# Side-chain swaps in a nanobody designed against an NBR1 Ig-like domain

The surface covered by the binder combines β-strands, their neighbouring loops and a proline-rich N-terminal segment. It belongs to an NBR1-Ig-like domain-containing protein from Thermomonosporaceae, and the binder is a nanobody (VHH).

Target sequence: MRASNPPAAPPRHRGDAATFIADITLPDCTRVGTGKTVTKVWRLKNSGKVPWEGYSLRRIDVPQRADQCQTISDVPIDDTRPGKMVDIRTDITTPRKPGLCYVRFKMVDASGKVAFPGSRPVNFQIIVQ

Starting nanobody: QVQLVESVGGLVQPGDSLRLSCAASGPSFGLYDMAWFRQVPGKEREFVSHIDRAGDTYYADSVEGRFTISRDSAKRTVYLQMNTLAPEDTAAYYCAAIRSYLAPISDAEEYESWGQGTLVTVSS

Predicted structure:
Amino acid sequence: MRASNPPAAPPRHRGDAATFIADITLPDCTRVGTGKTVTKVWRLKNSGKVPWEGYSLRRIDVPQRADQCQTISDVPIDDTRPGKMVDIRTDITTPRKPGLCYVRFKMVDASGKVAFPGSRPVNFQIIVQ
Amino acid sequence: QVQLVESVGGLVQPGDSLRLSCAASGPSFGLYDMAWFRQVPGKEREFVSHIDRAGDTYYADSVEGRFTISRDSAKRTVYLQMNTLAPEDTAAYYCAAIRSYLAPISDAEEYESWGQGTLVTVSS
Repeated sequence: MRASNPPAAPPRHRGDAATFIADITLPDCTRVGTGKTVTKVWRLKNSGKVPWEGYSLRRIDVPQRADQCQTISDVPIDDTRPGKMVDIRTDITTPRKPGLCYVRFKMVDASGKVAFPGSRPVNFQIIVQ
Repeated sequence: QVQLVESVGGLVQPGDSLRLSCAASGPSFGLYDMAWFRQVPGKEREFVSHIDRAGDTYYADSVEGRFTISRDSAKRTVYLQMNTLAPEDTAAYYCAAIRSYLAPISDAEEYESWGQGTLVTVSS
């Protein structure tokens, strides 16, 4: 039997793992008016063995053009023990021009290094109109 | 849920090239990341390549440099260009789609939609 492909790049810290639970607000394709500020909330679970201390979601769609949705660059994640869930909040300010906002974030540890390089990023996708 | 249909595969000689396509139908193609997997009978599905909604690409070590994944949003189609084919590339090739965040891109169990597969045979 041939061994399965190796997984994507491993977590930066052995035993670290994250599971997406829900878009608490702004599920994909939610329609939002131009020039509005709304709050995005993601729910994640620390499904690994590594406590999350000083972790953030770092926006990777940079620089932030004026026709994109604006956010802070590093969205703090409350300290989260293995097995626990956390809600992560950030404000989104929509541009004045209608269009699609698709913005991606990578989870980074306290030193600013990507925690899960082989995993799909967290994101939001809203329709500005 | 998106529905996926792969192009007809083929029988080729070592060193040949072949291009597979995967047509998507149903709602919201633009919400999915897309991938190719392959499977030899009696073995587990093997990750081949992944392309996200932003166009960033990822490859298994065994195909990097030889295979290229691409997508065309207007045609709602994903492609796999396979160059320098070898007998070891003989397999059923499957197109797959995923939306879940944080899922490892090479983990077949995380993918939500699958094509029916298409056979590529590289003669020895």

All structures, and the effect of every swap on binding, come from computational prediction rather than measurement. Numbering is sequential along each chain and follows no antibody scheme. Each candidate modifies the current lead, initially the starting nanobody, and is compared with it.

## 1. L102E

In silico, the affinity of the L102E variant declines relative to the current lead. The swap replaces a hydrophobic CDR3 side chain with a carboxylate, which would be costly to bury. Neither design has a reliable placement on the target, however, so this explanation is tentative.

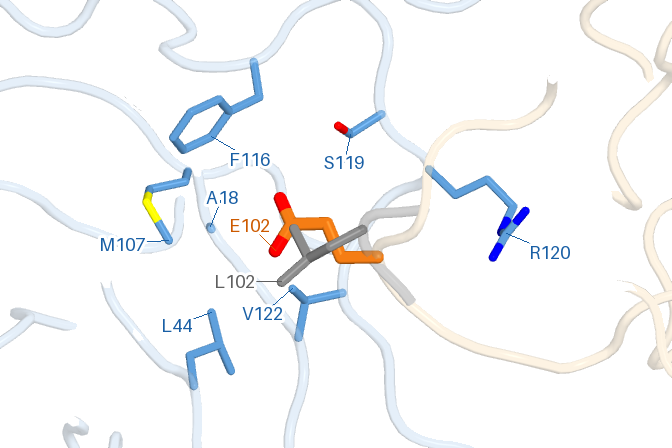
L102E near target L44, R120 and V122, with the old side chain in gray, the new one in orange and target residues in blue. Throughout, dashed lines are the polar contacts of just the one model drawn; only those that persist from model to model count as bonds in the text.

## 2. R99I

The predicted binding outlook for R99I is likely negative. A long, positively charged CDR3 side chain becomes a branched hydrocarbon. The complex is uncertain before and after, so no particular contact accounts for the decline.

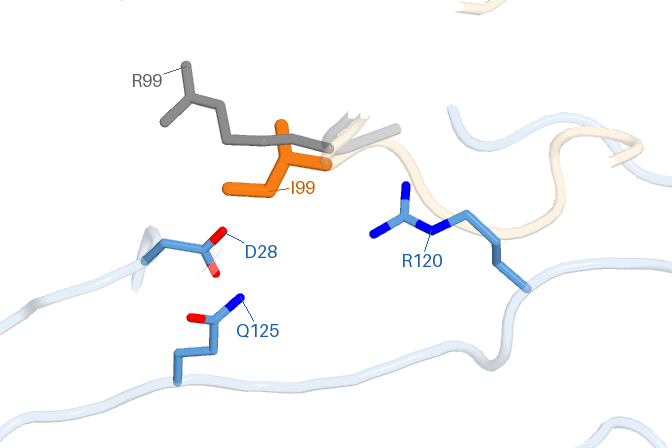
R99I with target D28, R120 and Q125.

## 3. R99P

For binding to the target, R99P is predicted to be harmful. Proline constrains the backbone and, like isoleucine, removes the positive charge. Together these candidates suggest that arginine is useful here, although neither yields a dependable binding geometry.

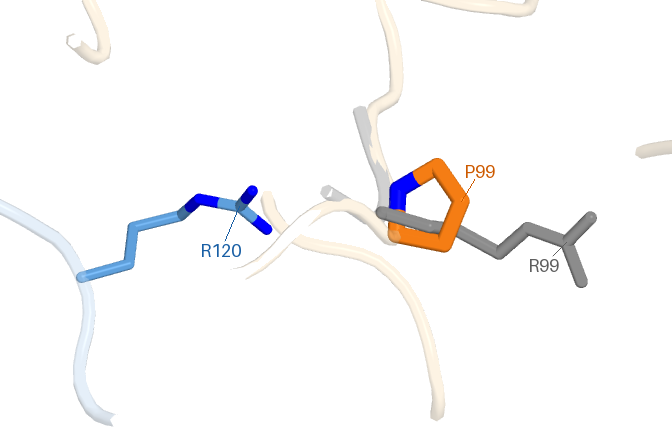
R99P with target R120.

## 4. A103G

When modelled, A103G hurts binding. Removing the methyl group may make CDR3 more flexible and harder to order. With the nanobody's position still unresolved, contacts cannot test this idea, and the starting design remains the current lead.

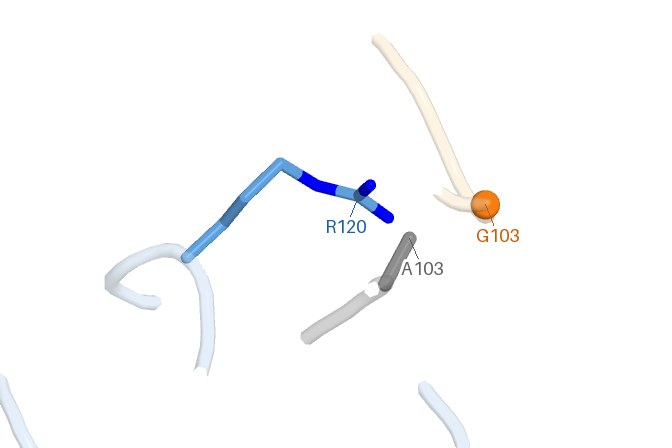
A103G with target R120.

## 5. Y58D

The computed affinity of the Y58D variant improves on the current lead. A bulky aromatic residue in CDR2 becomes a small acidic one, and the nanobody now takes up a defined position. D58 makes no consistent contact with the target, so its benefit may be indirect. The swap is carried forward.

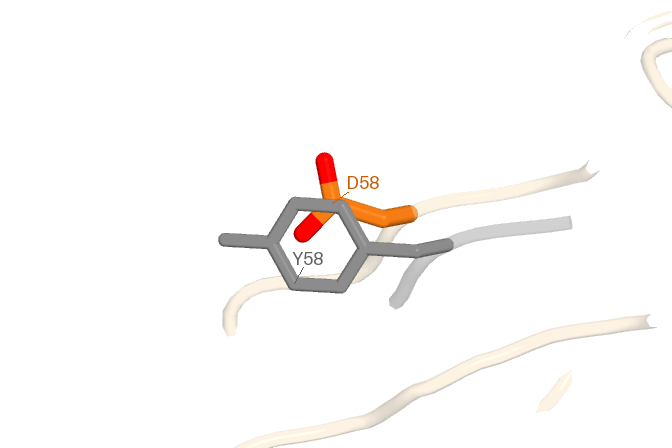
Y58D, with no target residue near enough to be drawn.

## 6. G30T

For G30T, the predicted effect on binding is likely neutral. Glycine and threonine at this CDR1 position both only graze target Q125. Binder A54 gains contact with target Y102 without an evident net benefit, and G30 is retained.

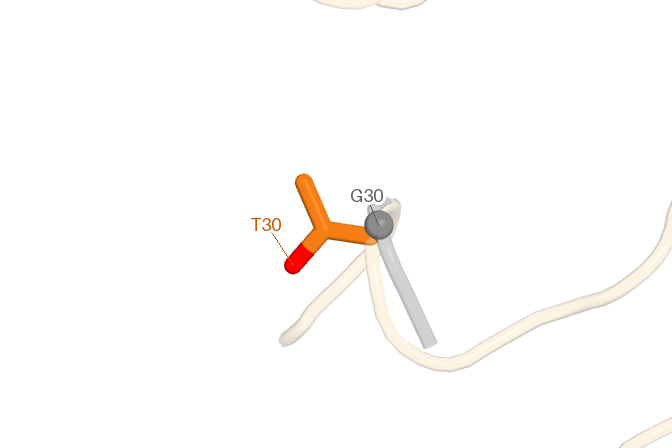
G30T, with no target residue within drawing range.

## 7. Y101K

Y101K is expected to benefit binding. The original CDR3 tyrosine rests against target F20, V122 and N123 and hydrogen-bonds to D28 and N123. Lysine gives up the V122 contact but keeps the packing against F20 and N123, along with hydrogen bonds to the N123 side chain and backbone.

Its amino group also forms salt bridges with target D23 and D28. Pairing with this acidic patch plausibly outweighs repulsion from nearby target K40. This candidate becomes the current lead.

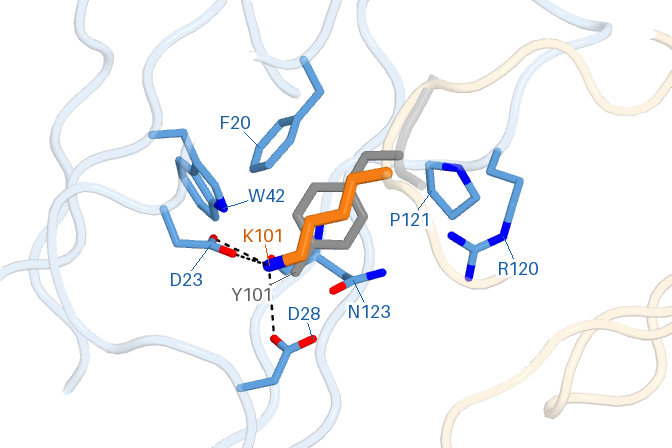
Y101K with target F20, D23, D28 and N123.

## 8. I98Y

Modelling indicates that I98Y hurts binding severely. In CDR3, I98 lies against target R120, whereas the tyrosine variant can no longer be placed with confidence. The larger ring may not fit the space that isoleucine occupies, and I98 stays.

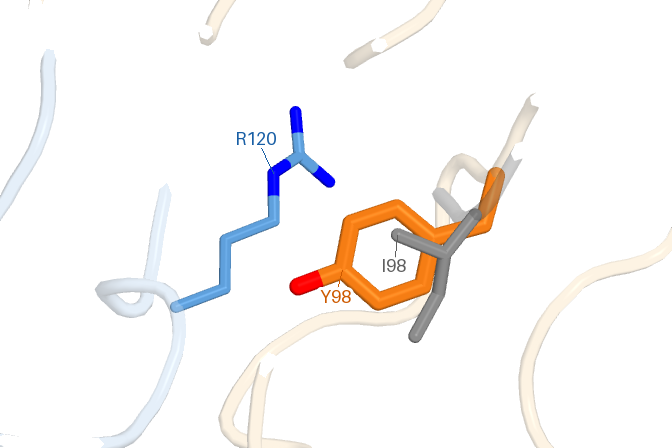
I98Y with target R120.

## 9. S106M

In silico, the S106M variant's affinity is on par with the current lead. This CDR3 serine only brushes target P7 and A8, while methionine settles against A8. The added nonpolar contact appears to be worth little, and the swap is not kept.

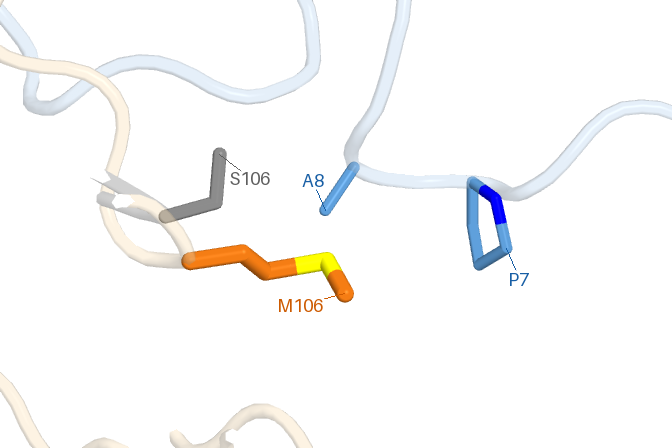
S106M with target P7 and A8.

## 10. R53I/I105R

The predicted binding outlook for R53I/I105R is likely positive. In CDR2, isoleucine preserves the contact that R53 makes with target Y102 but loses its hydrogen bond to Q125.

In CDR3, I105 offers only a main-chain hydrogen bond to target G118. Arginine keeps it, adds hydrogen bonds to the backbone of target N5, P117 and G118, and lies along P7, G118, S119 and R120, despite the like charge of target K106 nearby. Binder S106 also gains packing and a hydrogen bond with target P7.

Arginine is well suited to donating hydrogen bonds to exposed backbone carbonyls, but neither swap is tested alone, so the credit cannot be divided. Both are carried forward.

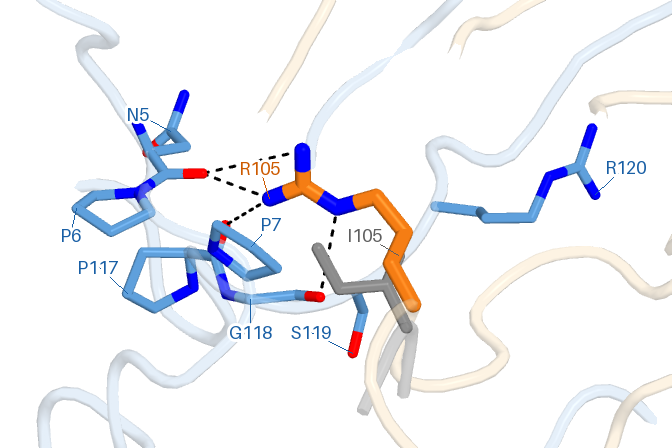
I105R with target N5, P7, P117, G118, S119 and R120.

## 11. S100N

For binding to the target, S100N is predicted to be strongly beneficial. Serine and asparagine at this CDR3 position both hydrogen-bond to target R120 through their backbone, so the contacts do not explain the large gain. Asparagine may favor the bound shape of the loop. It joins the current lead.

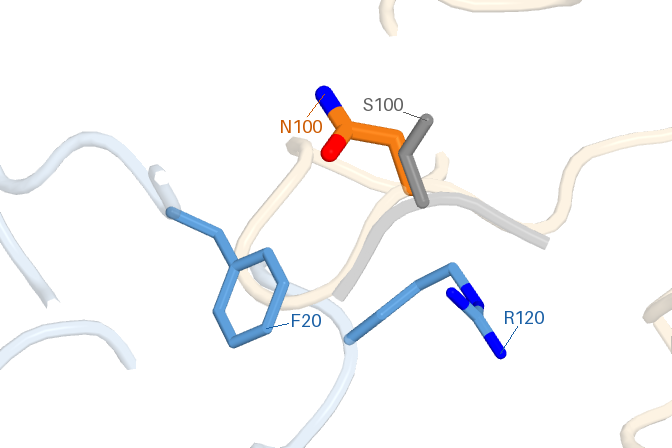
S100N with target F20 and R120.

## 12. L102T

When modelled, L102T greatly weakens binding. Leucine sits in a hydrophobic patch formed by target F20, L44 and V122, while its backbone hydrogen-bonds to S119 and R120. With threonine, no reliable complex emerges. The shorter, more polar side chain probably cannot fill the patch, and L102 is retained.

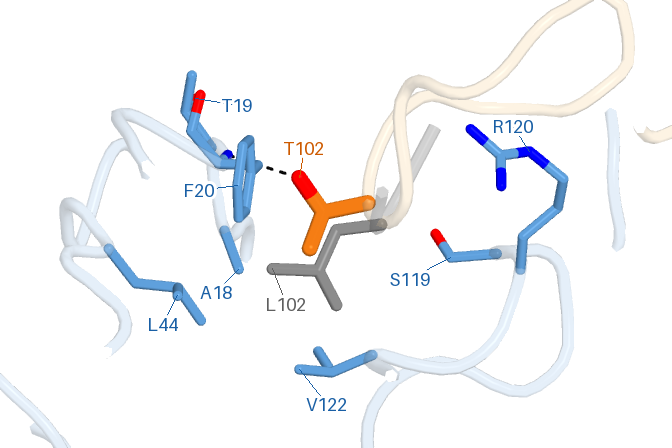
L102T with target F20, L44, S119, R120 and V122.

## 13. N100G

The computed affinity of the N100G variant falls below that of the current lead. The backbone hydrogen bond to target R120 persists, and binder L102 gains contact with target A18. However, binder K101 loses a hydrogen bond to target N123, and binder R105 loses both its contact with target P7 and a hydrogen bond to the G118 backbone. These scattered changes suggest that position 100 helps organize CDR3, with asparagine doing so better than glycine or serine. N100 stays.

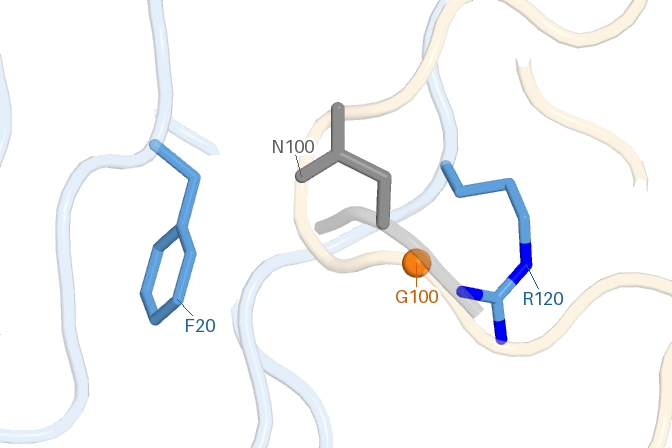
N100G with target F20 and R120.

## 14. L31E/L102Q

For L31E/L102Q, the predicted outlook is strongly negative. In CDR1, L31 touches target D28 and C29, whereas glutamate keeps only C29, perhaps because D28 repels it. Q102 preserves the backbone hydrogen bonds and contacts target A18 and V122, but leaves F20 and L44.

Elsewhere, binder F47 and D58 lose contact with target P7, and binder R99 loses its salt bridge to target D28. The result is consistent with the other polar replacements of L102, although either swap could contribute. Neither is kept.

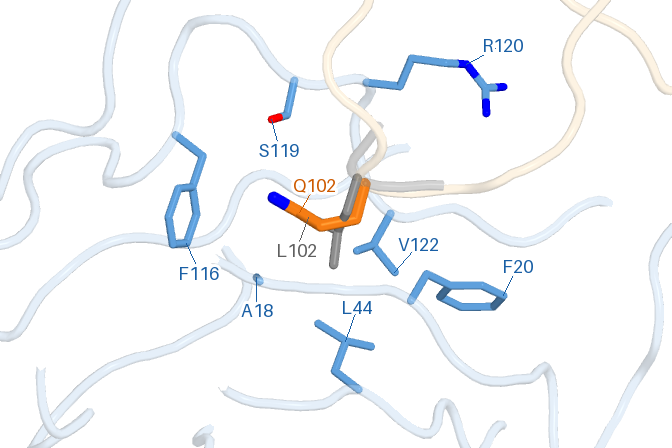
L102Q with target A18, F20, L44 and V122.

## 15. S106T

S106T is expected to harm binding. In the current lead, serine nestles against target P7 and hydrogen-bonds to its backbone, while threonine contacts A8 instead. Binder F47 and D58 also part from P7, and binder R105 loses its hydrogen bond to target N5.

New hydrogen bonds from binder R45 to target N5 and from R105 to target S119 apparently do not compensate. The neutral S106M result precedes serine's closer engagement with P7, so the cost may depend on that arrangement or on threonine's branching. S106 is retained.

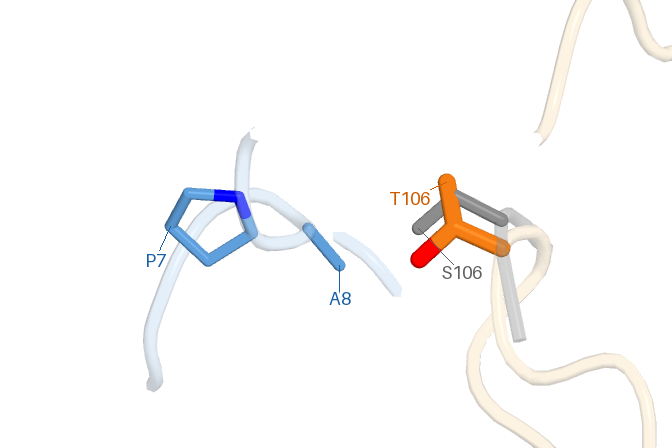
S106T with target P7 and A8.

## The final design and what the target favors

The best design is the candidate from step 11, carrying R53I/Y58D/S100N/Y101K/I105R. Its predicted binding is far better than that of the start, and its interface is modelled with confidence.

Final nanobody: QVQLVESVGGLVQPGDSLRLSCAASGPSFGLYDMAWFRQVPGKEREFVSHIDIAGDTDYADSVEGRFTISRDSAKRTVYLQMNTLAPEDTAAYYCAAIRNKLAPRSDAEEYESWGQGTLVTVSS

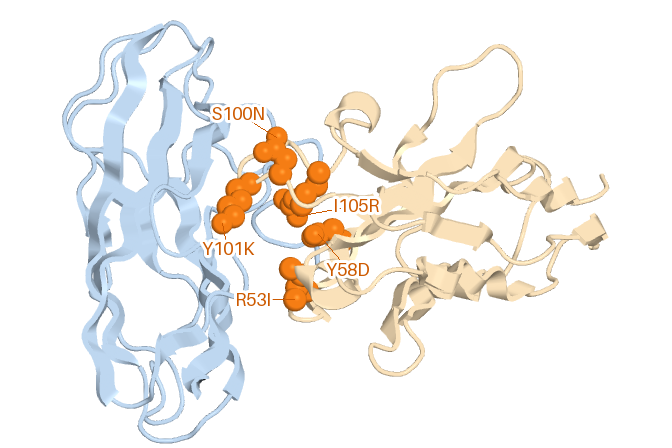
The final complex, with the target in pale blue, the binder in pale orange and side chains that differ from the start as orange spheres.

The predictions favor an interface carried mainly by CDR3. They call for a hydrophobic leucine at binder position 102 against target F20, L44 and V122, and for positive side chains at 99 and 101, where both pair with target D28 and K101 also reaches D23. Asparagine is preferred at 100, within a stretch whose backbone hydrogen-bonds to target R120. Binder R105, favored jointly with I53, donates hydrogen bonds to the target's loop backbone, while the small S106 fits against target P7.

Around this core, binder I53 and A54 cover target Y102, D33 pairs with target R120, and D52 and D56 pair with target R104, though none of these contacts is tested in isolation. Aspartate is preferred to tyrosine at binder position 58.

The predictions argue against polar residues at binder position 102, a bulky ring at 98, loss of arginine at 99, glycine at 100 or 103, and threonine at 106.